Scientist: The target is a nitrile hydratase beta subunit domain-containing protein from Saccharothrix, possibly just one domain of it. Target sequence: MNELDERAPKPGAQPLWTEGEFANVMHLIAKEQAPRLFAIVEEYGEREDARVAGYGLAHPHHVDVNSVEGDFHLVSQSPERARQLFGISAGSRGVRTHLVWLTNLPEGDEGEG
The binder is a 66-residue minibinder. Starting sequence: EEREREANWFEITMGNYVLVVSEEEDDDEEEEDDEYIYLILSLFFYYIALLRGERRNGFFRLRRRR
How does it sit on the target?

Colleague: The model can't say with any confidence. It finds no placement it trusts, so there are no starting contacts to read. What we do have is the binder's layout: a first strand around residues 7 to 14, a second strand, a very acidic stretch from E23 to E35, a helix running on from there, and an arginine-rich tail. Keep in mind that nothing here is measured. The poses are computed, and each shift in binding is a structure prediction model's own rating of that variant's interface.

Scientist: Round one makes two replacements, I12→R in the first strand and L41→F in the helix. Neither old residue has a contact we can trust. Would you expect the pair to loosen this binder's hold on the target?

Colleague: Yes, the prediction is a looser hold, so the starting design remains the parent sequence. The variant has no reliable pose either, so contacts can't explain the drop. One possibility is that a charged arginine suits position 12 less well than a greasy isoleucine.

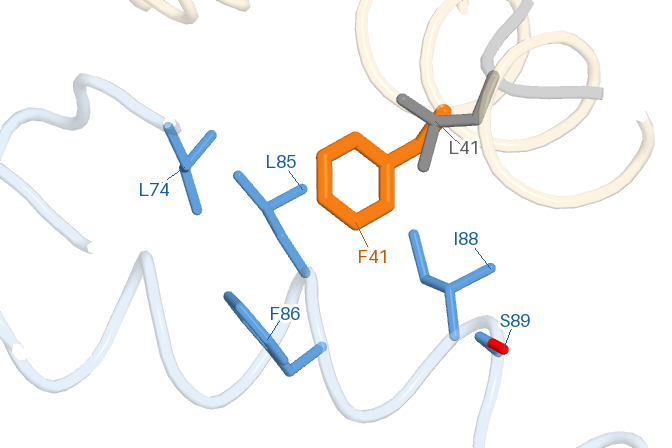
L41→F, with the old side chain in gray, the new one in orange and target residues L74, L85, F86, I88 and S89 in blue. The close-ups each come from a single predicted structure, whose polar contacts are dashed; only those that persist from model to model count as bonds in the text.

Scientist: Round two has E11→R in the first strand and Y38→F in the helix, again with no dependable contacts beforehand. What's the likely effect?

Colleague: Likely no real change in predicted binding. The parent sequence stays as it is. The pose is still uncertain, so the contacts don't tell us why reversing a charge at 11 and removing a hydroxyl at 38 come out even.

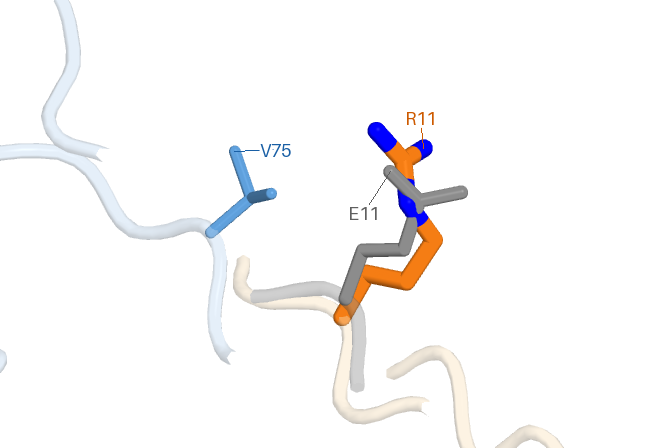
E11→R, shown with target residue V75.

Scientist: Next, M14→K near the end of the first strand and D34→I early in the helix. The old residues still have no trusted contacts. True or false: relative to the parent sequence, this pair would favor binding to the target.

Colleague: True, by the model's estimate, and the pair becomes the new parent sequence. The complex now has a pose worth reading. K14's side chain hydrogen-bonds to the backbone of the target's G70 and also lies against F72, while I34 rests on the target's I88. Swapping an acidic residue for a greasy one beside I88 plausibly helps, but the two replacements arrive together, so neither can claim the gain.

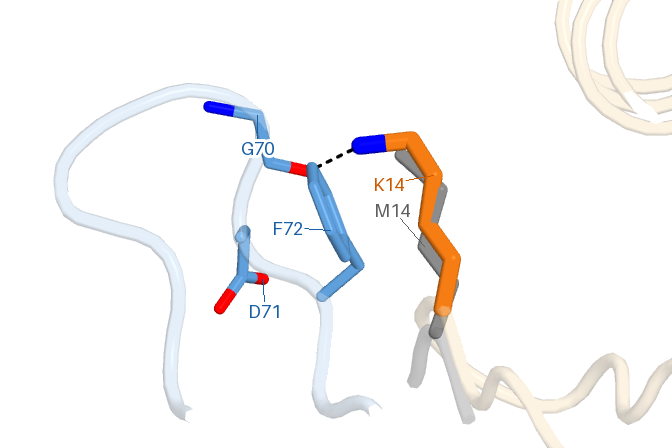
M14→K, shown with target residues G70, D71 and F72.

Scientist: Now we can see what is being replaced. Round four takes three first-strand residues: A7→L, where the alanine's backbone hydrogen-bonds to the target's Q77; N8→Y, where the asparagine sits against Q77; and I12→A, where the isoleucine covers F72 and L74. Is this variant worth pursuing for binding?

Colleague: No, it is predicted to bind far worse, and the parent sequence stands. The confident pose disappears, so there are no new contacts to compare. Alanine is probably too small to cover F72 and L74 as isoleucine does, though the other two replacements may share the blame.

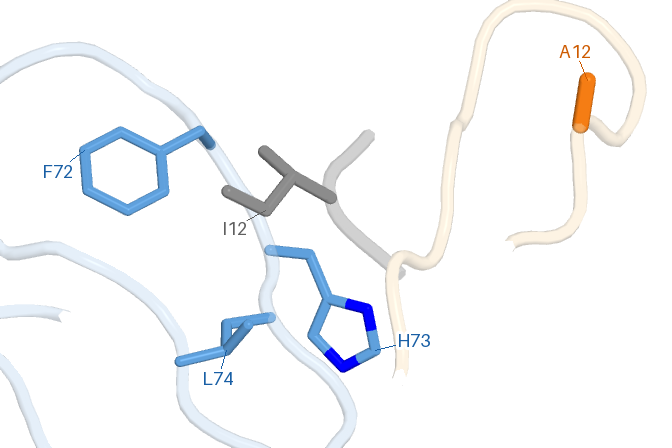
I12→A, with the variant laid onto the earlier design's pose, near target residues F72, H73 and L74.

Scientist: Round five: T13→H, Y38→S and F45→L. T13 pairs backbone to backbone with the target's H73. In the helix, Y38 packs against I88 and S92, and F45 against F72. Would you expect these to loosen the hold?

Colleague: Yes, the modelled hold loosens, and the parent sequence is kept. Again the pose can't be trusted. Serine offers much less surface than tyrosine for I88, which may contribute, but the trio can't be separated.

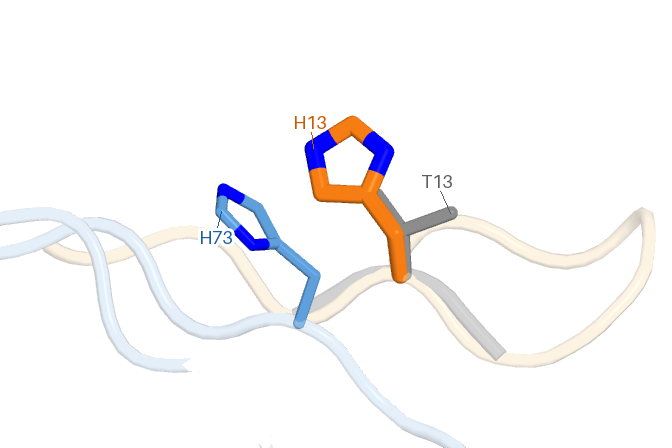
T13→H, shown with target residue H73.

Scientist: Then F10→A in the strand, with I34→M and I37→A in the helix. F10 nestles among L74, S76 and L85 of the target, I34 meets I88, and I37 touches L85 and I88. What's the likely effect?

Colleague: Likely a large loss in predicted binding, so the parent sequence carries on. No reliable pose survives. Two of the three replacements cut a bulky greasy side chain down to alanine, which would be expected to strip cover from L85 and its neighbors. How much each one costs is unknown.

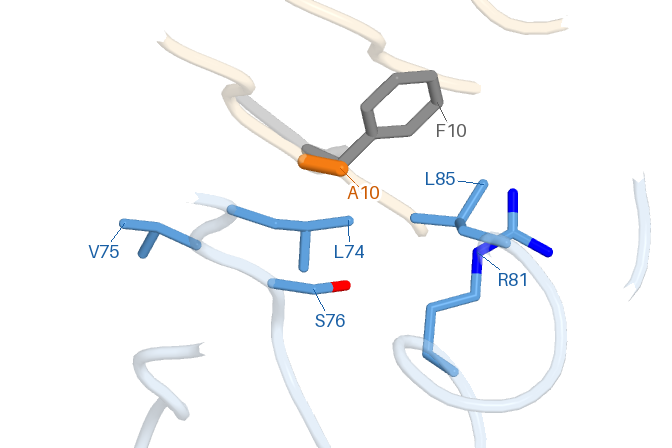
F10→A, shown with target residues L74, V75, S76, R81 and L85.

Scientist: Position 10 comes up again in round seven, as F10→I, along with A7→Q and E32→Q. F10 has the same three neighbors as before, A7 its backbone hydrogen bond to Q77, and the helix's E32 a salt bridge with the target's R81. True or false: this variant would favor binding.

Colleague: False; the model expects it to disfavor binding, and by a wide margin. The parent sequence is unchanged, and the variant's pose is not dependable. Glutamine is neutral, so it can't keep a salt bridge with R81. That is one likely cost, but isoleucine also lacks the aromatic ring of F10, and the round doesn't separate the two.

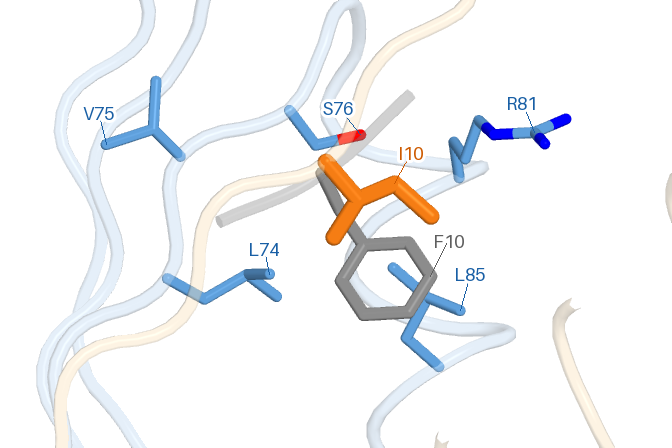
F10→I, shown with target residues L74, V75, S76, R81 and L85.

Scientist: Round eight brings N8→F in the first strand, E23→I in the second and Y38→R in the helix. N8 lies against Q77, E23 has no steady contact, and Y38 packs on I88 and S92. Is the variant worth pursuing for binding?

Colleague: Yes, it is predicted to bind better, and it becomes the parent sequence. F8 now packs against the target's R81 and L85. R38 still lies along I88, and its side chain adds a hydrogen bond to that residue's backbone. Elsewhere, W9 gains a backbone hydrogen bond to S76 while F10 lets go of S76. I23 touches nothing steadily. A greasy ring near L85 is a sensible source of gain, but R38 could matter just as much.

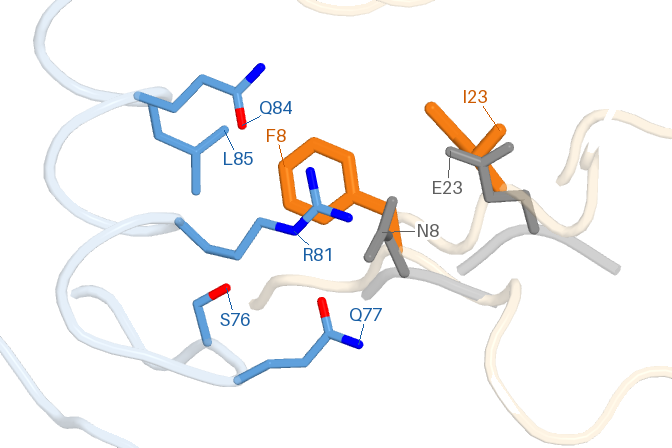
N8→F and E23→I, shown with target residues S76, Q77, R81, Q84 and L85.

Scientist: Next, E11→K and F45→W. E11 pairs with V75 through backbone alone, and F45 packs against F72. Would you expect this to loosen the hold?

Colleague: No, the predicted hold is about the same, and the parent sequence stays. K11 keeps the backbone pairing with V75, and W45 still packs on F72. That fits: the pairing at 11 doesn't use the side chain, and one aromatic stands in for another at 45.

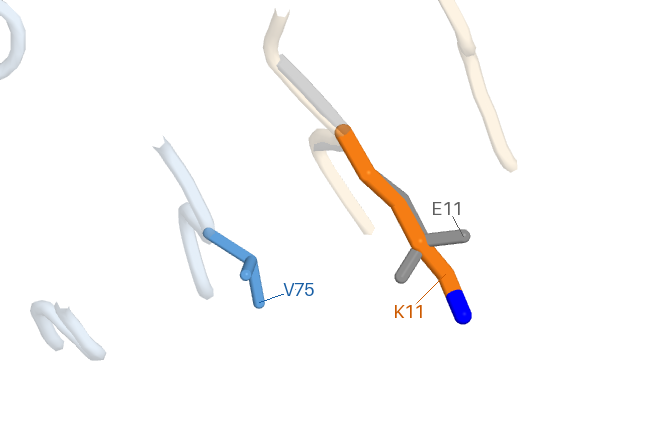
E11→K, shown with target residue V75.

Scientist: Round ten is W9→F and I12→Y, both in the first strand. W9 spreads over the target's H62, V75, S76 and Q77, and its backbone hydrogen-bonds to S76 and Q77. I12 covers F72 and L74. What's the likely effect?

Colleague: Likely a steep loss in predicted binding. The parent sequence holds its place, and the confident pose is gone. Phenylalanine is aromatic but smaller than tryptophan, so it may not cover the same four residues. Tyrosine at 12 could be equally to blame.

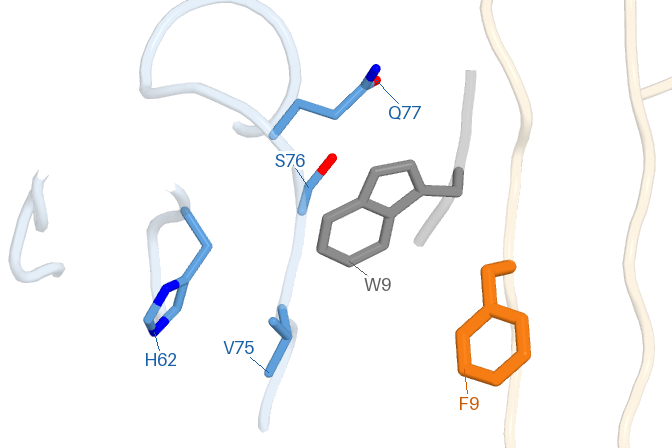
W9→F, with the variant laid onto the earlier design's pose, near target residues H62, V75, S76 and Q77.

Scientist: Now A7→I at the start of the first strand and L39→S in the helix. A7 has only its backbone hydrogen bond to Q77, and L39 has no steady contact with the target. True or false: the pair would favor binding.

Colleague: True, as the model sees it, and this is the new parent sequence. Yet the listed contacts don't change: I7 keeps the backbone bond to Q77, and S39 touches nothing steadily. The contacts therefore don't explain the gain.

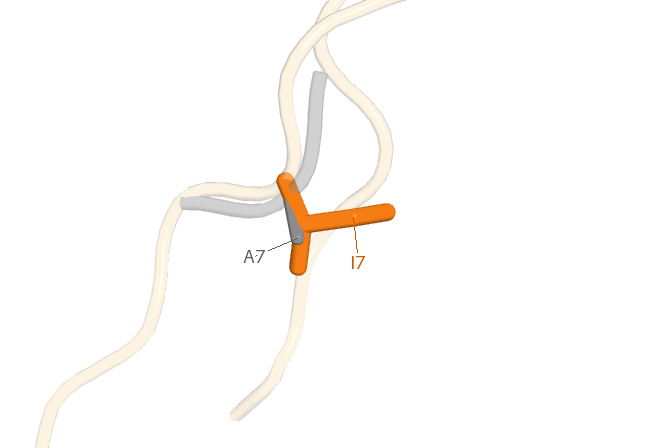
A7→I, where no target residue is close enough to be drawn.

Scientist: Round twelve returns to the tryptophan with W9→I, plus T13→F. W9 still covers H62, V75, S76 and Q77 and makes its two backbone bonds, and T13 pairs by backbone with H73. Is it worth pursuing for binding?

Colleague: No, it is predicted to bind much worse, so the parent sequence remains. The pose falls apart once more. Isoleucine is smaller than tryptophan and has no ring, which probably leaves that patch poorly covered, though T13→F can't be cleared.

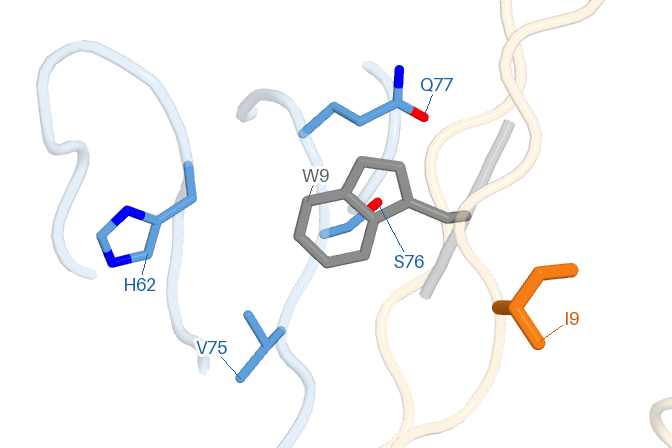
W9→I, with the variant laid onto the earlier design's pose, near target residues H62, V75, S76 and Q77.

Scientist: Then E11→I in the strand, with D27→P and E29→Q in the loop before the helix. E11 pairs by backbone with V75, and the loop residues have no steady contact. Would you expect this to loosen the hold?

Colleague: No, it is predicted to tighten it, and the variant becomes the parent sequence. I11 keeps the same pairing with V75, and P27 and Q29 remain free of the target. The one new contact is elsewhere, where the helix's L41 now packs on S89. That is thin evidence, so the cause stays open.

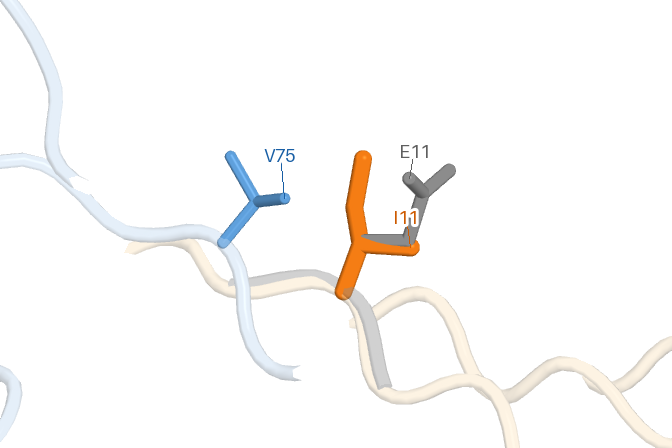
E11→I, shown with target residue V75.

Scientist: Round fourteen changes three residues with no steady target contact: E1→P at the front end, D28→E in the loop and L62→I in the third strand. What's the likely effect?

Colleague: Likely no real change in computed binding, and the parent sequence stays. The new residues don't reach the target steadily either, which fits a flat result.

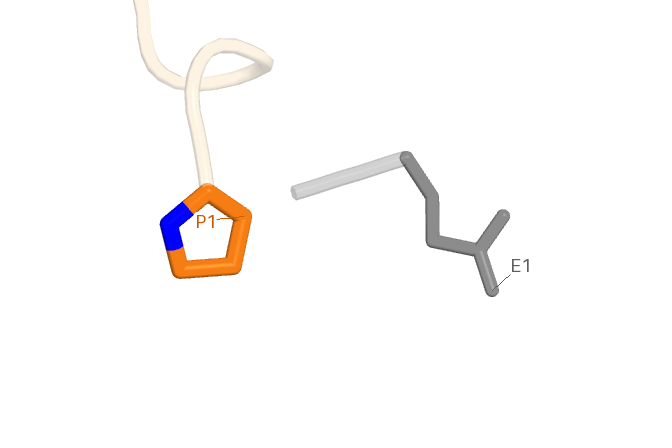
E1→P, with the old binder laid onto the new pose and no target residue close enough to be drawn.

Scientist: Next come F10→Y, I11→V and R38→Y. F10 now packs on L74 and L85, I11 pairs with V75 by backbone, and R38 both packs on I88 and hydrogen-bonds to its backbone. True or false: this would favor binding.

Colleague: False; it is predicted to disfavor binding, so the parent sequence is retained. This time the pose can be read, and it is instructive. Y10 actually gains contacts, packing on S76 and R81 as well as L74 and L85, with hydrogen bonds to Q84 and to the backbone of R81. V11 keeps its pairing, and I12 picks up L85. But Y38 loses the hydrogen bond at I88 while touching S92, F8 comes off L85, and L41 comes off S89. Those losses may outweigh the gains; more contacts don't guarantee a better prediction.

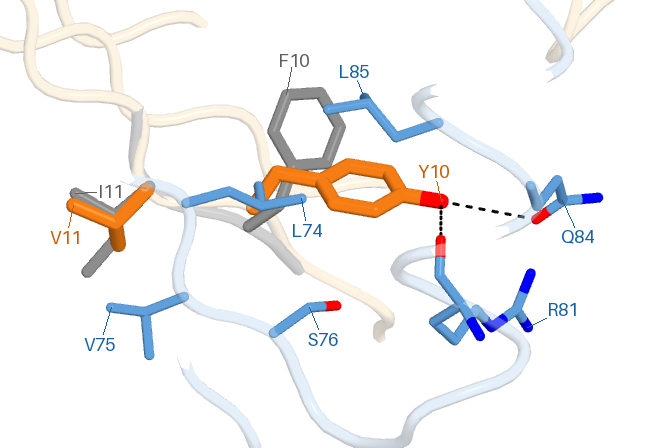
F10→Y and I11→V, shown with target residues L74, V75, S76, R81, Q84 and L85.

Scientist: Round sixteen: I37→V and L51→N, both in the helix. I37 packs on I88, and L51 has no steady contact. Is it worth pursuing for binding?

Colleague: Not for binding; the prediction is essentially unchanged, and so is the parent sequence. V37 still packs on I88, as a slightly smaller greasy residue reasonably might, and N51 stays clear of the target.

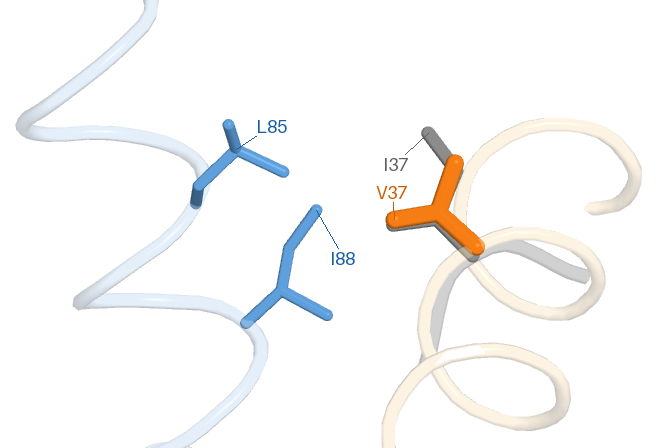
I37→V, shown with target residues L85 and I88.

Scientist: And E1→P again, now with D33→M at the start of the helix. Neither old residue touches the target steadily. Would you expect the pair to loosen the hold?

Colleague: No, the predicted hold is about the same, and the parent sequence isn't replaced. P1 and M33 make no steady contact. W9 loses its backbone hydrogen bond to S76, but with no clear effect on the prediction.

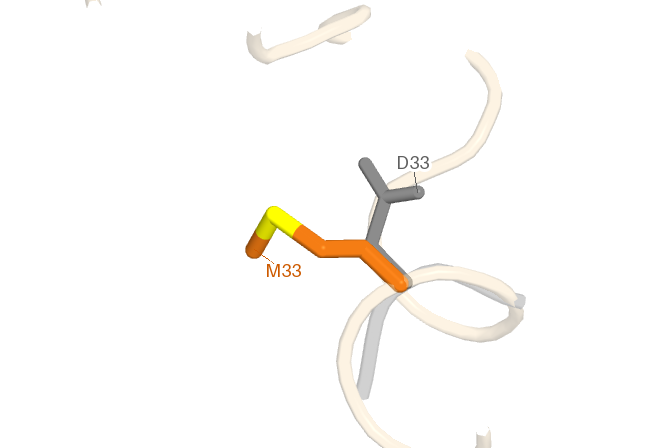
D33→M, where no target residue is close enough to be drawn.

Scientist: So which design comes out on top?

Colleague: The variant from round thirteen, which nothing later overtakes. It is predicted to bind far better than the start, with a confident interface. Its sequence: EEREREIFWFIITKGNYVLVVSIEEDPDQEEEDIEYIRSILSLFFYYIALLRGERRNGFFRLRRRR

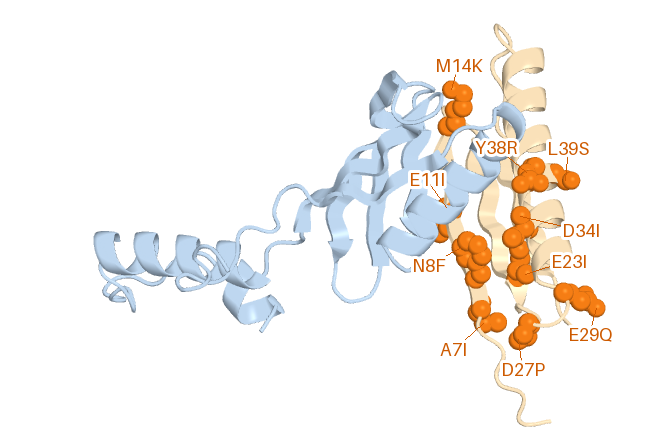
The whole final complex, with the target in pale blue, the binder in pale orange and the side chains that differ from the start as orange spheres.

Scientist: What does this target want from a binder, then?

Colleague: The predictions favor a first strand that pairs along the target's H73 to Q77 and presents large greasy side chains. Keep tryptophan at 9, over H62 and V75 to Q77; phenylalanine and isoleucine there both fall in sharply worse sets. Keep phenylalanine at 10, against L74 and L85, since alanine, isoleucine and tyrosine all sit in losing sets. Keep isoleucine at 12, on F72 and L74, where arginine, alanine and tyrosine fare no better.

At 14, lysine suits G70's backbone and F72. At 8, phenylalanine reaches R81 and L85. Position 11 is more forgiving, because its backbone does the pairing.

On the helix, the predictions favor greasy residues at 34 and 37 against I88, an aromatic at 45 against F72, and arginine at 38. Acidic residues near R81 also look useful: E6 and E25 both form salt bridges with it in the best design.

Avoid shrinking the greasy contacts or putting a charge at 12, and don't expect much from position 1. Every round combines replacements, so these are leanings about positions, not proven single effects, and whether the design really binds is unknown.